# Side-chain replacements in a minibinder for a Heimdallarchaeum 4Fe-4S binding protein

The target was a 4Fe-4S binding protein from Heimdallarchaeum, or possibly one domain of it.

Target sequence: MIGPGTANTRITGTWSHKKAFIDTEKCIKCLQCVFHCPEGTIHREEDIIKVDWSYCKACGVCINICPKSAISFITVKDIAEIISK

Starting binder, 76 residues in four helices: SSDKKEDYEEQAAAGALFLLDVAPKNGVDPKEVLRIAREVVKSGPRSPREFFDQVAKRLPPATAAELEAWAKEKLS

The predicted pose of the binder on its target:
Amino acid sequence: MIGPGTANTRITGTWSHKKAFIDTEKCIKCLQCVFHCPEGTIHREEDIIKVDWSYCKACGVCINICPKSAISFITVKDIAEIISK
Amino acid sequence: SSDKKEDYEEQAAAGALFLLDVAPKNGVDPKEVLRIAREVVKSGPRSPREFFDQVAKRLPPATAAELEAWAKEKLS
Repeated sequence: MIGPGTANTRITGTWSHKKAFIDTEKCIKCLQCVFHCPEGTIHREEDIIKVDWSYCKACGVCINICPKSAISFITVKDIAEIISK
Repeated sequence: SSDKKEDYEEQAAAGALFLLDVAPKNGVDPKEVLRIAREVVKSGPRSPREFFDQVAKRLPPATAAELEAWAKEKLS
């Protein structure tokens, strides 16, 4: 990536930004995160609840609303630290 | 003149993050994704391509194919 005019939402340019991650072991599929996401980036596909990380703005609503605390923020940097240890 | 540190760490972590994104769809436990990635890092891969090849070997075929397709697109 060379200049600022080449990317608008730049998937690769968001590696340092937090993304909402759903722990499928804790998730009970109550759909509260789907209903309350202000960007509409969380949706159910069949029996899977999926966050579209291209549009997630890391607002934290889904984390606060989840009754099982199944959702957390994660970044590429967090993953790098986890797999290096 | 390449900065191996940045390219390797970022690409390996991005690949693991991609797997975490697709794991529910393929029935793969996110904890297993992280465990596999950690094992491969400890084995000392010398390039992002070697890292992804070694990770794919430890995944179910459908998940491995998704990782390989993603890596091919990202590393090209």

The site combined the target's C-terminal helix (Val76, Ile79, Ala80, Ile82, Ile83), the aromatics Trp15, Phe21 and Trp53, and a polar loop carrying Thr24 and Glu25. Binder helices 1 and 2 faced it. All structures and binding outcomes here were computed, and none was measured experimentally. Each variant was built on, and compared with, the best design so far, called the working design. Replacements always refer to the binder.

## 1. p.Ala71Val

The p.Ala71Val variant scored level with the starting design and was not kept. Neither side chain at this helix 4 position made lasting contact with the target, which probably explains the indifference.

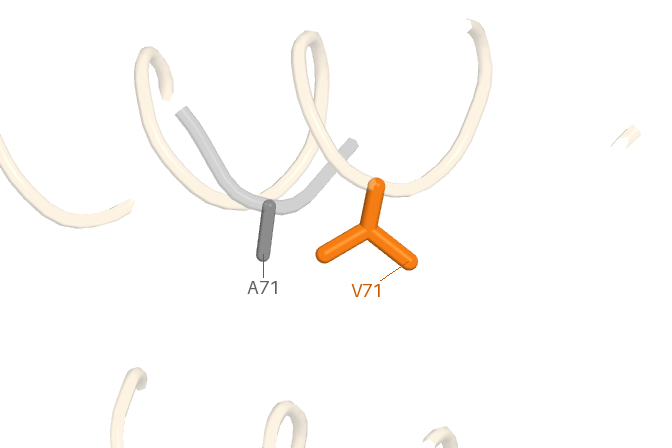
The p.Ala71Val replacement, with the old side chain gray and the new one orange; target residues, blue in these close-ups, are too distant to appear. Here and below, any dashes link polar atoms that lie close in one sampled model; the description keeps to bonds found in a majority of the models.

## 2. p.Asp29Ser and p.Lys74Asn

With p.Asp29Ser in a loop and p.Lys74Asn in helix 4, the binder was predicted to bind more weakly. Neither original residue had consistently touched the target, and the variant could not be placed reliably. The contacts left this loss unexplained.

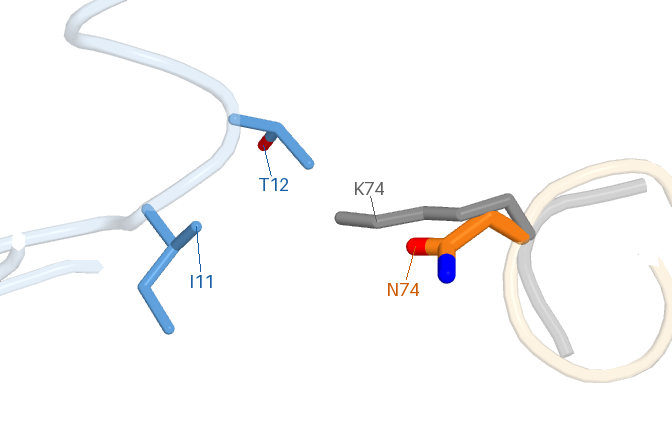
The p.Lys74Asn replacement, overlaid on the earlier pose, with target Ile11 and Thr12.

## 3. p.Arg38Gln and p.Phe51Asn

Combining p.Arg38Gln and p.Phe51Asn gave a variant that scored below the working design. Its position on the target was uncertain. Binder Arg38, in helix 2, had hydrogen-bonded to the target's Ile82 backbone and rested against Ile83 and Lys85, while Phe51, in helix 3, only grazed Ile83. Glutamine's shorter reach or the loss of a hydrophobic ring could have been responsible.

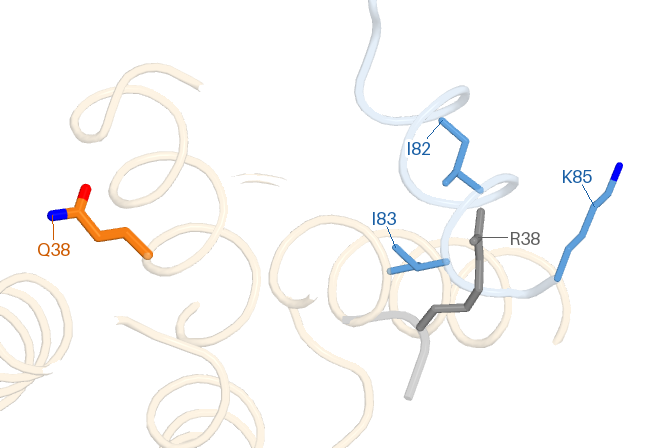
The p.Arg38Gln replacement, overlaid on the earlier pose, with target Ile82, Ile83 and Lys85.

## 4. p.Ala14Trp and p.Arg38Phe

The pair p.Ala14Trp and p.Arg38Phe weakened predicted binding. No dependable arrangement emerged. Binder Ala14, in helix 1, had lain against target Trp15, where an indole might not fit, and phenylalanine could not donate the hydrogen bond of binder Arg38. The two effects were not separated.

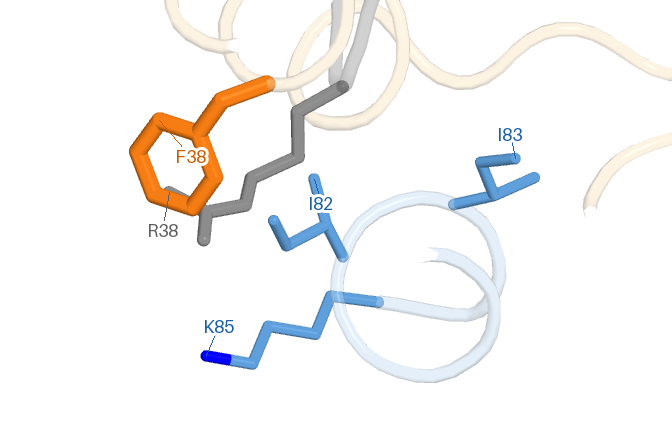
The p.Arg38Phe replacement with target Ile82, Ile83 and Lys85.

## 5. p.Lys25Trp

After p.Lys25Trp, predicted binding was essentially unchanged. The helix 1 lysine had no regular partner, whereas tryptophan lay against target Ile48 and Lys50, and binder Leu17 picked up target Ile79. The added contact brought no evident benefit, and lysine stayed.

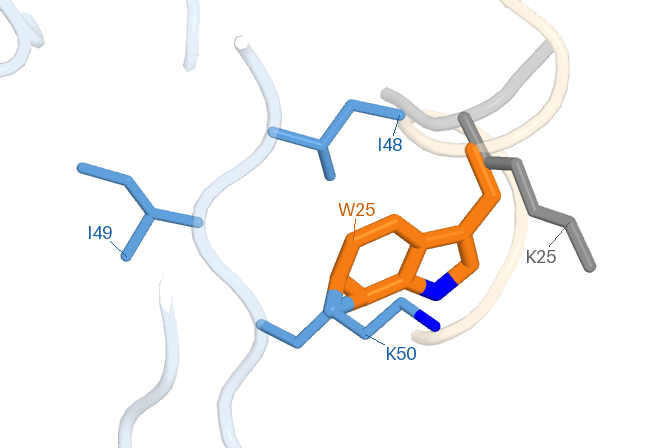
The p.Lys25Trp replacement with target Ile48, Ile49 and Lys50.

## 6. p.Glu9Phe

The p.Glu9Phe variant scored about the same as the working design and was set aside. Binder Glu9, in helix 1, had only brushed target Ala80. The variant's placement was too uncertain to show what the ring did.

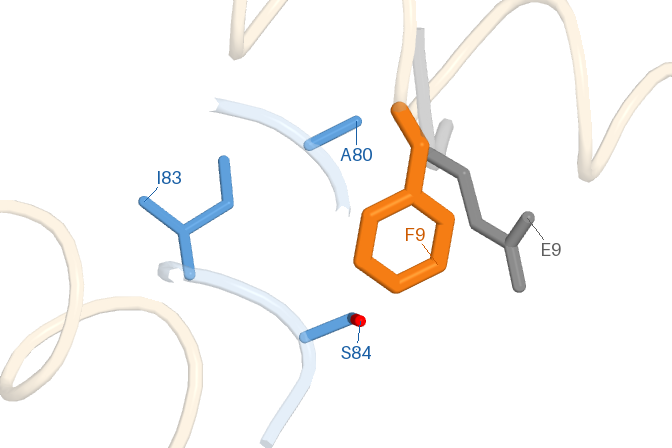
The p.Glu9Phe replacement with target Ala80, Ile83 and Ser84.

## 7. p.Lys31His

Introducing p.Lys31His led to weaker predicted binding. Binder Lys31, in helix 2, had formed a salt bridge with target Glu25. Histidine is shorter and mostly uncharged, so it probably could not sustain that pairing, although the variant gave no trustworthy complex to inspect.

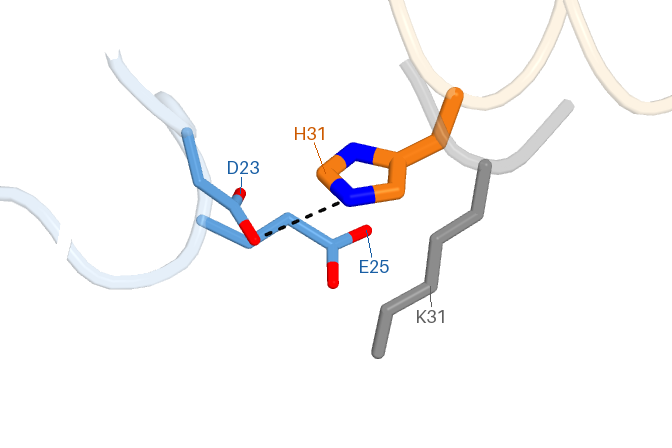
The p.Lys31His replacement with target Asp23 and Glu25.

## 8. p.Leu20Phe

With p.Leu20Phe, the design scored below the working design. Binder Leu20, in helix 1, had nestled against target Phe21, and the variant found no well-defined position. Phenylalanine kept the hydrophobic character, suggesting that its size or flat shape was the difficulty.

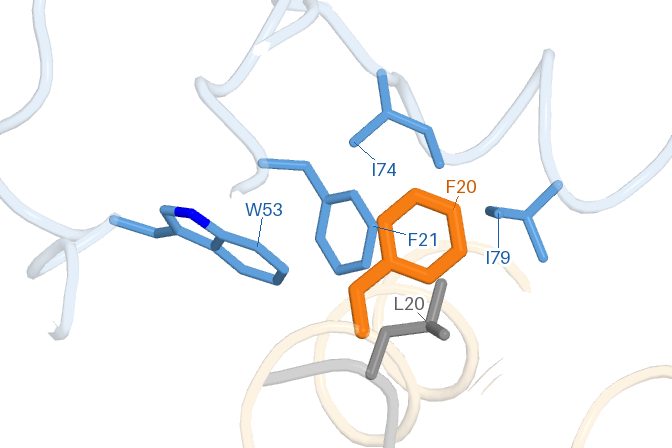
The p.Leu20Phe replacement, overlaid on the earlier pose, with target Phe21, Trp53, Ile74 and Ile79.

## 9. p.Val41Tyr

The p.Val41Tyr variant was predicted to bind more tightly and became the working design. Valine, in helix 2, had touched target Ile83, and the longer tyrosine reached Ser84 as well.

Elsewhere, binder Glu9 met target Ala80, Leu17 met Ile79, and Asp21 gained a backbone hydrogen bond with Lys50. Binder Ala37 lost target Ile83, and Arg38 lost Lys85. The gain may have come from both the ring's coverage of the target helix and a small resettling of the interface.

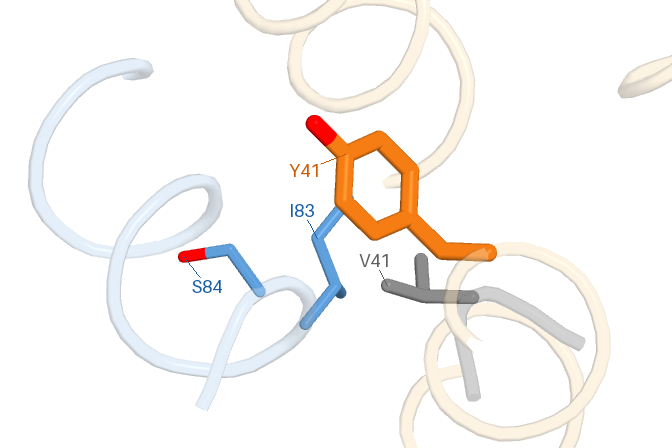
The p.Val41Tyr replacement with target Ile83 and Ser84.

## 10. p.Leu17Met and p.Leu20Gln

Together, p.Leu17Met and p.Leu20Gln scored below the working design. In helix 1, Met17 kept leucine's contacts with target Lys19, Trp53, Val76 and Ile79, trading Ile74 for Thr75. Binder Gln20 left target Phe21 for Trp53, which binder Asp21 no longer touched. A new salt bridge from binder Lys31 to target Asp23 apparently did not make up for the disturbed hydrophobic packing.

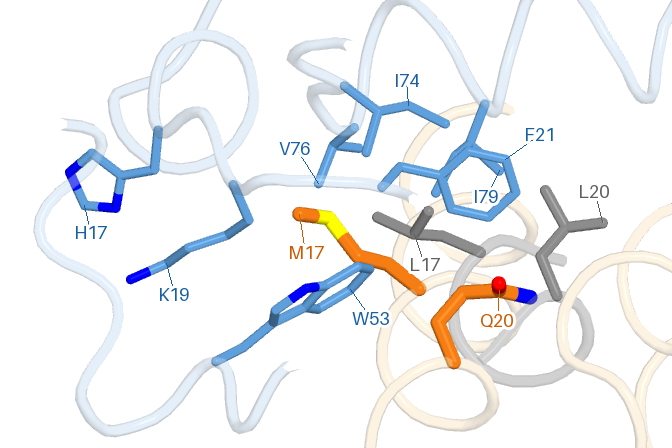
The p.Leu17Met and p.Leu20Gln replacements with target residues including Lys19, Phe21, Trp53, Val76 and Ile79.

## 11. p.Leu20Gln

Alone, p.Leu20Gln was predicted to bind much more weakly. The variant had no reliable placement. A polar amide was presumably a poor substitute for leucine against target Phe21, and Met17 may have cushioned the loss in the previous variant. With the phenylalanine result, this suggested that both shape and hydrophobicity mattered at binder position 20.

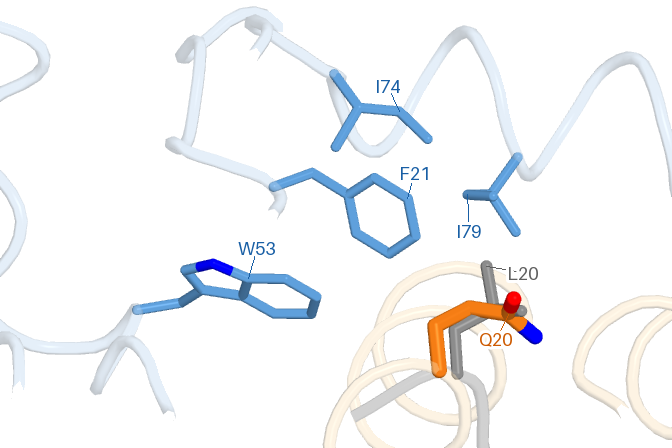
The p.Leu20Gln replacement with target Phe21, Trp53, Ile74 and Ile79.

## 12. p.Ala14Ser and p.Leu34Trp

The variant carrying p.Ala14Ser and p.Leu34Trp scored far below the working design. Its binding mode was unresolved. Binder Ala14 had only skimmed target Val76, while Leu34, in helix 2, had fitted against Ile79 and Ile82. Crowding by tryptophan was plausible, but serine, which favors helices less than alanine, could have contributed.

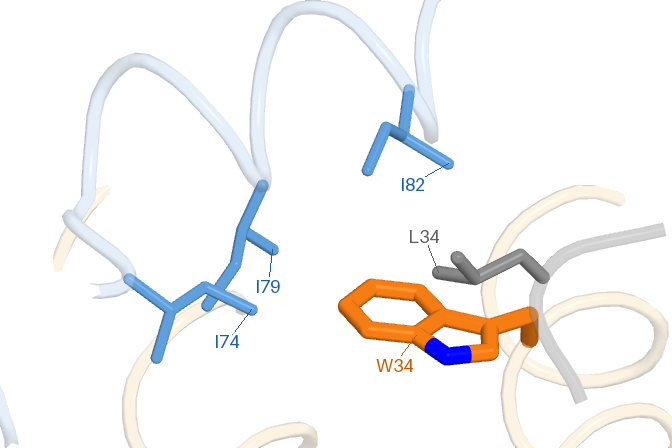
The p.Leu34Trp replacement with target Ile74, Ile79 and Ile82.

## 13. p.Ala13Trp

Predicted binding fell sharply with p.Ala13Trp. The methyl group of binder Ala13, in helix 1, had sat among target Val76, Ile79 and Ala80. The variant did not dock convincingly, probably because an indole could not fit where the helices approached so closely.

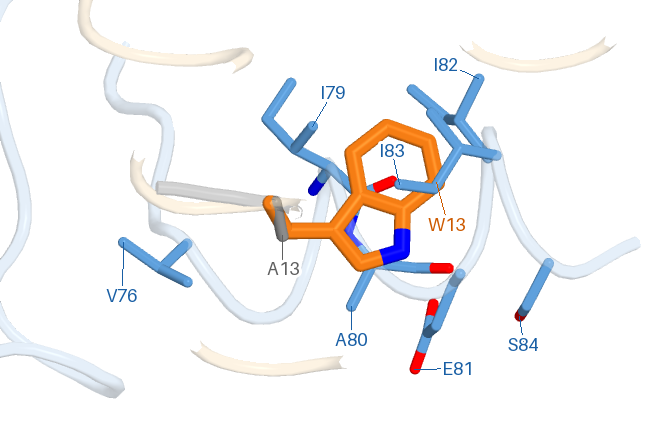
The p.Ala13Trp replacement, overlaid on the earlier pose, with target Val76 and Ile79 through Ser84.

## 14. p.Glu10Thr and p.Ala16Gly

With p.Glu10Thr and p.Ala16Gly, the binder scored far below the working design. No clear complex was obtained. Binder Glu10 had lain along target Trp15, and Ala16 had lightly touched Ile79. Threonine's shorter reach might have cost the tryptophan contact, and either replacement could have loosened helix 1.

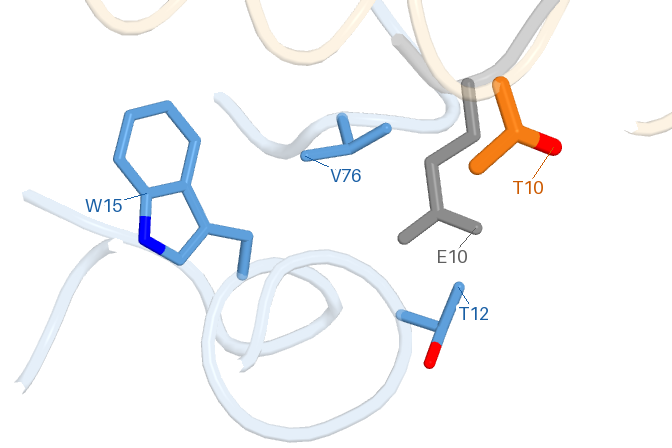
The p.Glu10Thr replacement with target Thr12, Trp15 and Val76.

## 15. p.Ala16Leu

The single replacement p.Ala16Leu made predicted binding much weaker. Alanine's contact with target Ile79 had been marginal, yet the leucine variant could not be positioned with confidence. Evidently a light contact did not guarantee spare room, either at the interface or within the binder.

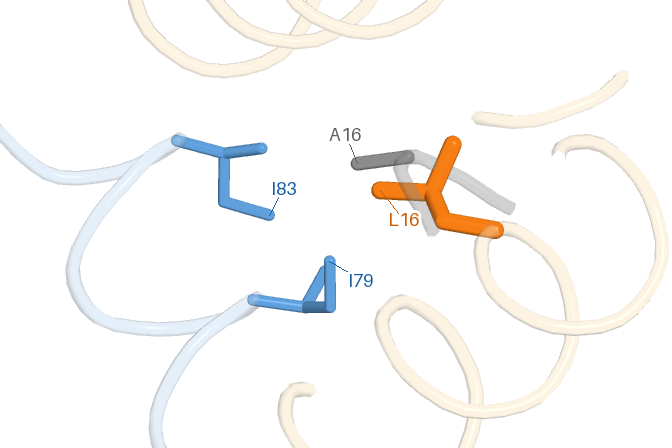
The p.Ala16Leu replacement with target Ile79 and Ile83.

## 16. p.Glu9Leu and p.Lys25Ser

The pair p.Glu9Leu and p.Lys25Ser scored above the working design, and both were carried forward. Binder Glu9 had touched target Ala80 and hydrogen-bonded to Ser84. Leucine gave up that bond but covered Ala80, Ile83 and Ser84, while binder Tyr41 lost Ile83. Ser25, like the lysine, hardly reached target Ile48.

Leucine suited this largely nonpolar helix face, perhaps better than the rigid phenylalanine tried on the starting design. However, neither replacement was tested alone, so the gain belonged to the pair.

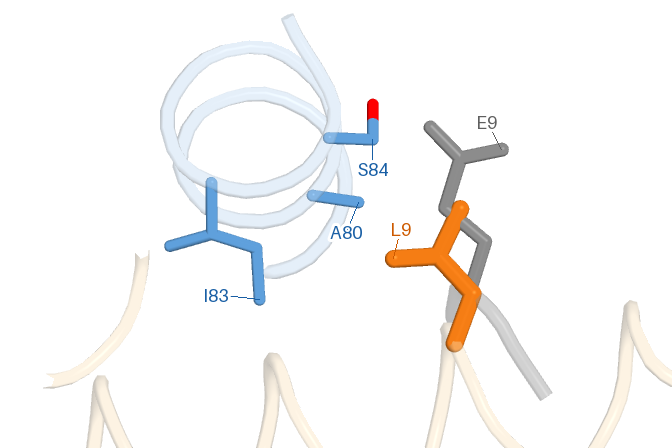
The p.Glu9Leu replacement with target Ala80, Ile83 and Ser84.

## 17. p.Pro30Gln

With p.Pro30Gln, the binder was predicted to bind more tightly, and this variant became the working design. Proline, in helix 2, had rested on target Phe21. Glutamine kept that contact, extended to Thr24, and hydrogen-bonded to the Ile22 and Thr24 backbones and the Thr24 side chain. Its amide can both donate and accept hydrogen bonds, which likely suited the exposed polar groups where the target strand runs into a loop.

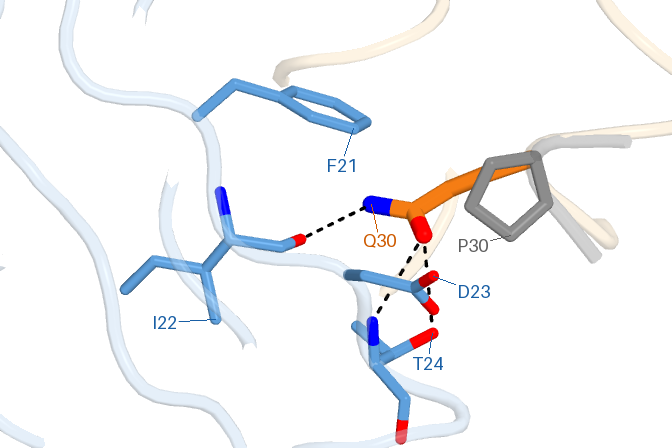
The p.Pro30Gln replacement with target Phe21, Ile22, Asp23 and Thr24.

## 18. p.Ala14Phe

The p.Ala14Phe variant scored far below the working design. Alanine had just grazed target Val76, whereas phenylalanine pressed on Thr14 and Val76. Binder Ala13 lost target Val76, and Leu34 shifted from Ile79 to Ile82. The ring seemed to wedge helix 1 out of its close fit, which might also have happened with tryptophan here.

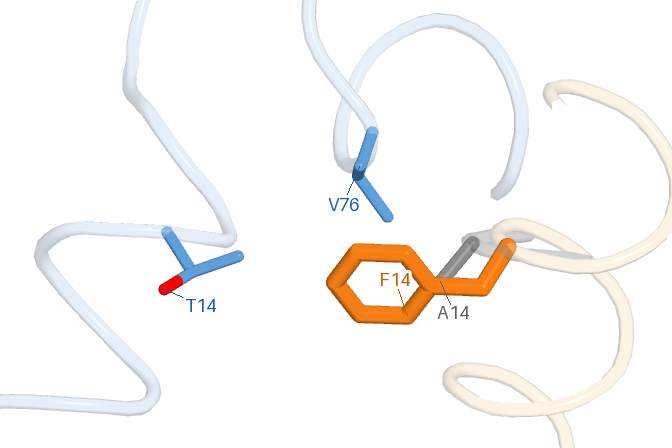
The p.Ala14Phe replacement with target Thr14 and Val76.

## The final design and what this target wants

The best design was variant 17, carrying p.Glu9Leu, p.Lys25Ser, p.Pro30Gln and p.Val41Tyr. It scored far above the starting design, and its interface was predicted with confidence.

Final sequence: SSDKKEDYLEQAAAGALFLLDVAPSNGVDQKEVLRIAREVYKSGPRSPREFFDQVAKRLPPATAAELEAWAKEKLS

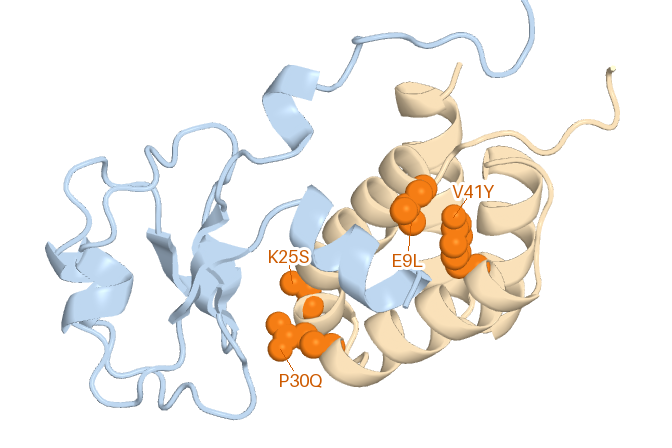
The final complex, with the target pale blue, the binder pale orange and the side chains that differ from the start as orange spheres.

Along the target's C-terminal helix, the predictions favored small binder residues at the closest approach, namely Ala13, Ala14 and Ala16. Larger side chains suited the surroundings: binder Leu34 on target Ile79, Tyr41 on Ser84, and Leu9, adopted only alongside Ser25, across Ala80, Ile83 and Ser84. On the aromatic patch, they favored binder Leu20 against target Phe21, with Leu17 on Lys19 and Trp53 and Glu10 along Trp15.

At the polar margins, the predictions favored an amide at binder position 30 for the target's Ile22 to Thr24 stretch, and lysine at 31 for Glu25. Binder Asp21 paired with target Lys50, and Arg38 and Lys42 hydrogen-bonded to the backbone at the target's end, although none of these three was tested alone. Binder Asp29 remained near the like-charged target Glu25, but the only variant that replaced it also changed Lys74 and scored lower.

The predictions argued against bulk at binder positions 13, 14 and 16, phenylalanine or glutamine at 20, and histidine at 31. Extra contact was not enough in itself: tryptophan at 25 touched more of the target without a predicted gain, and phenylalanine at 14 did so with a large predicted loss.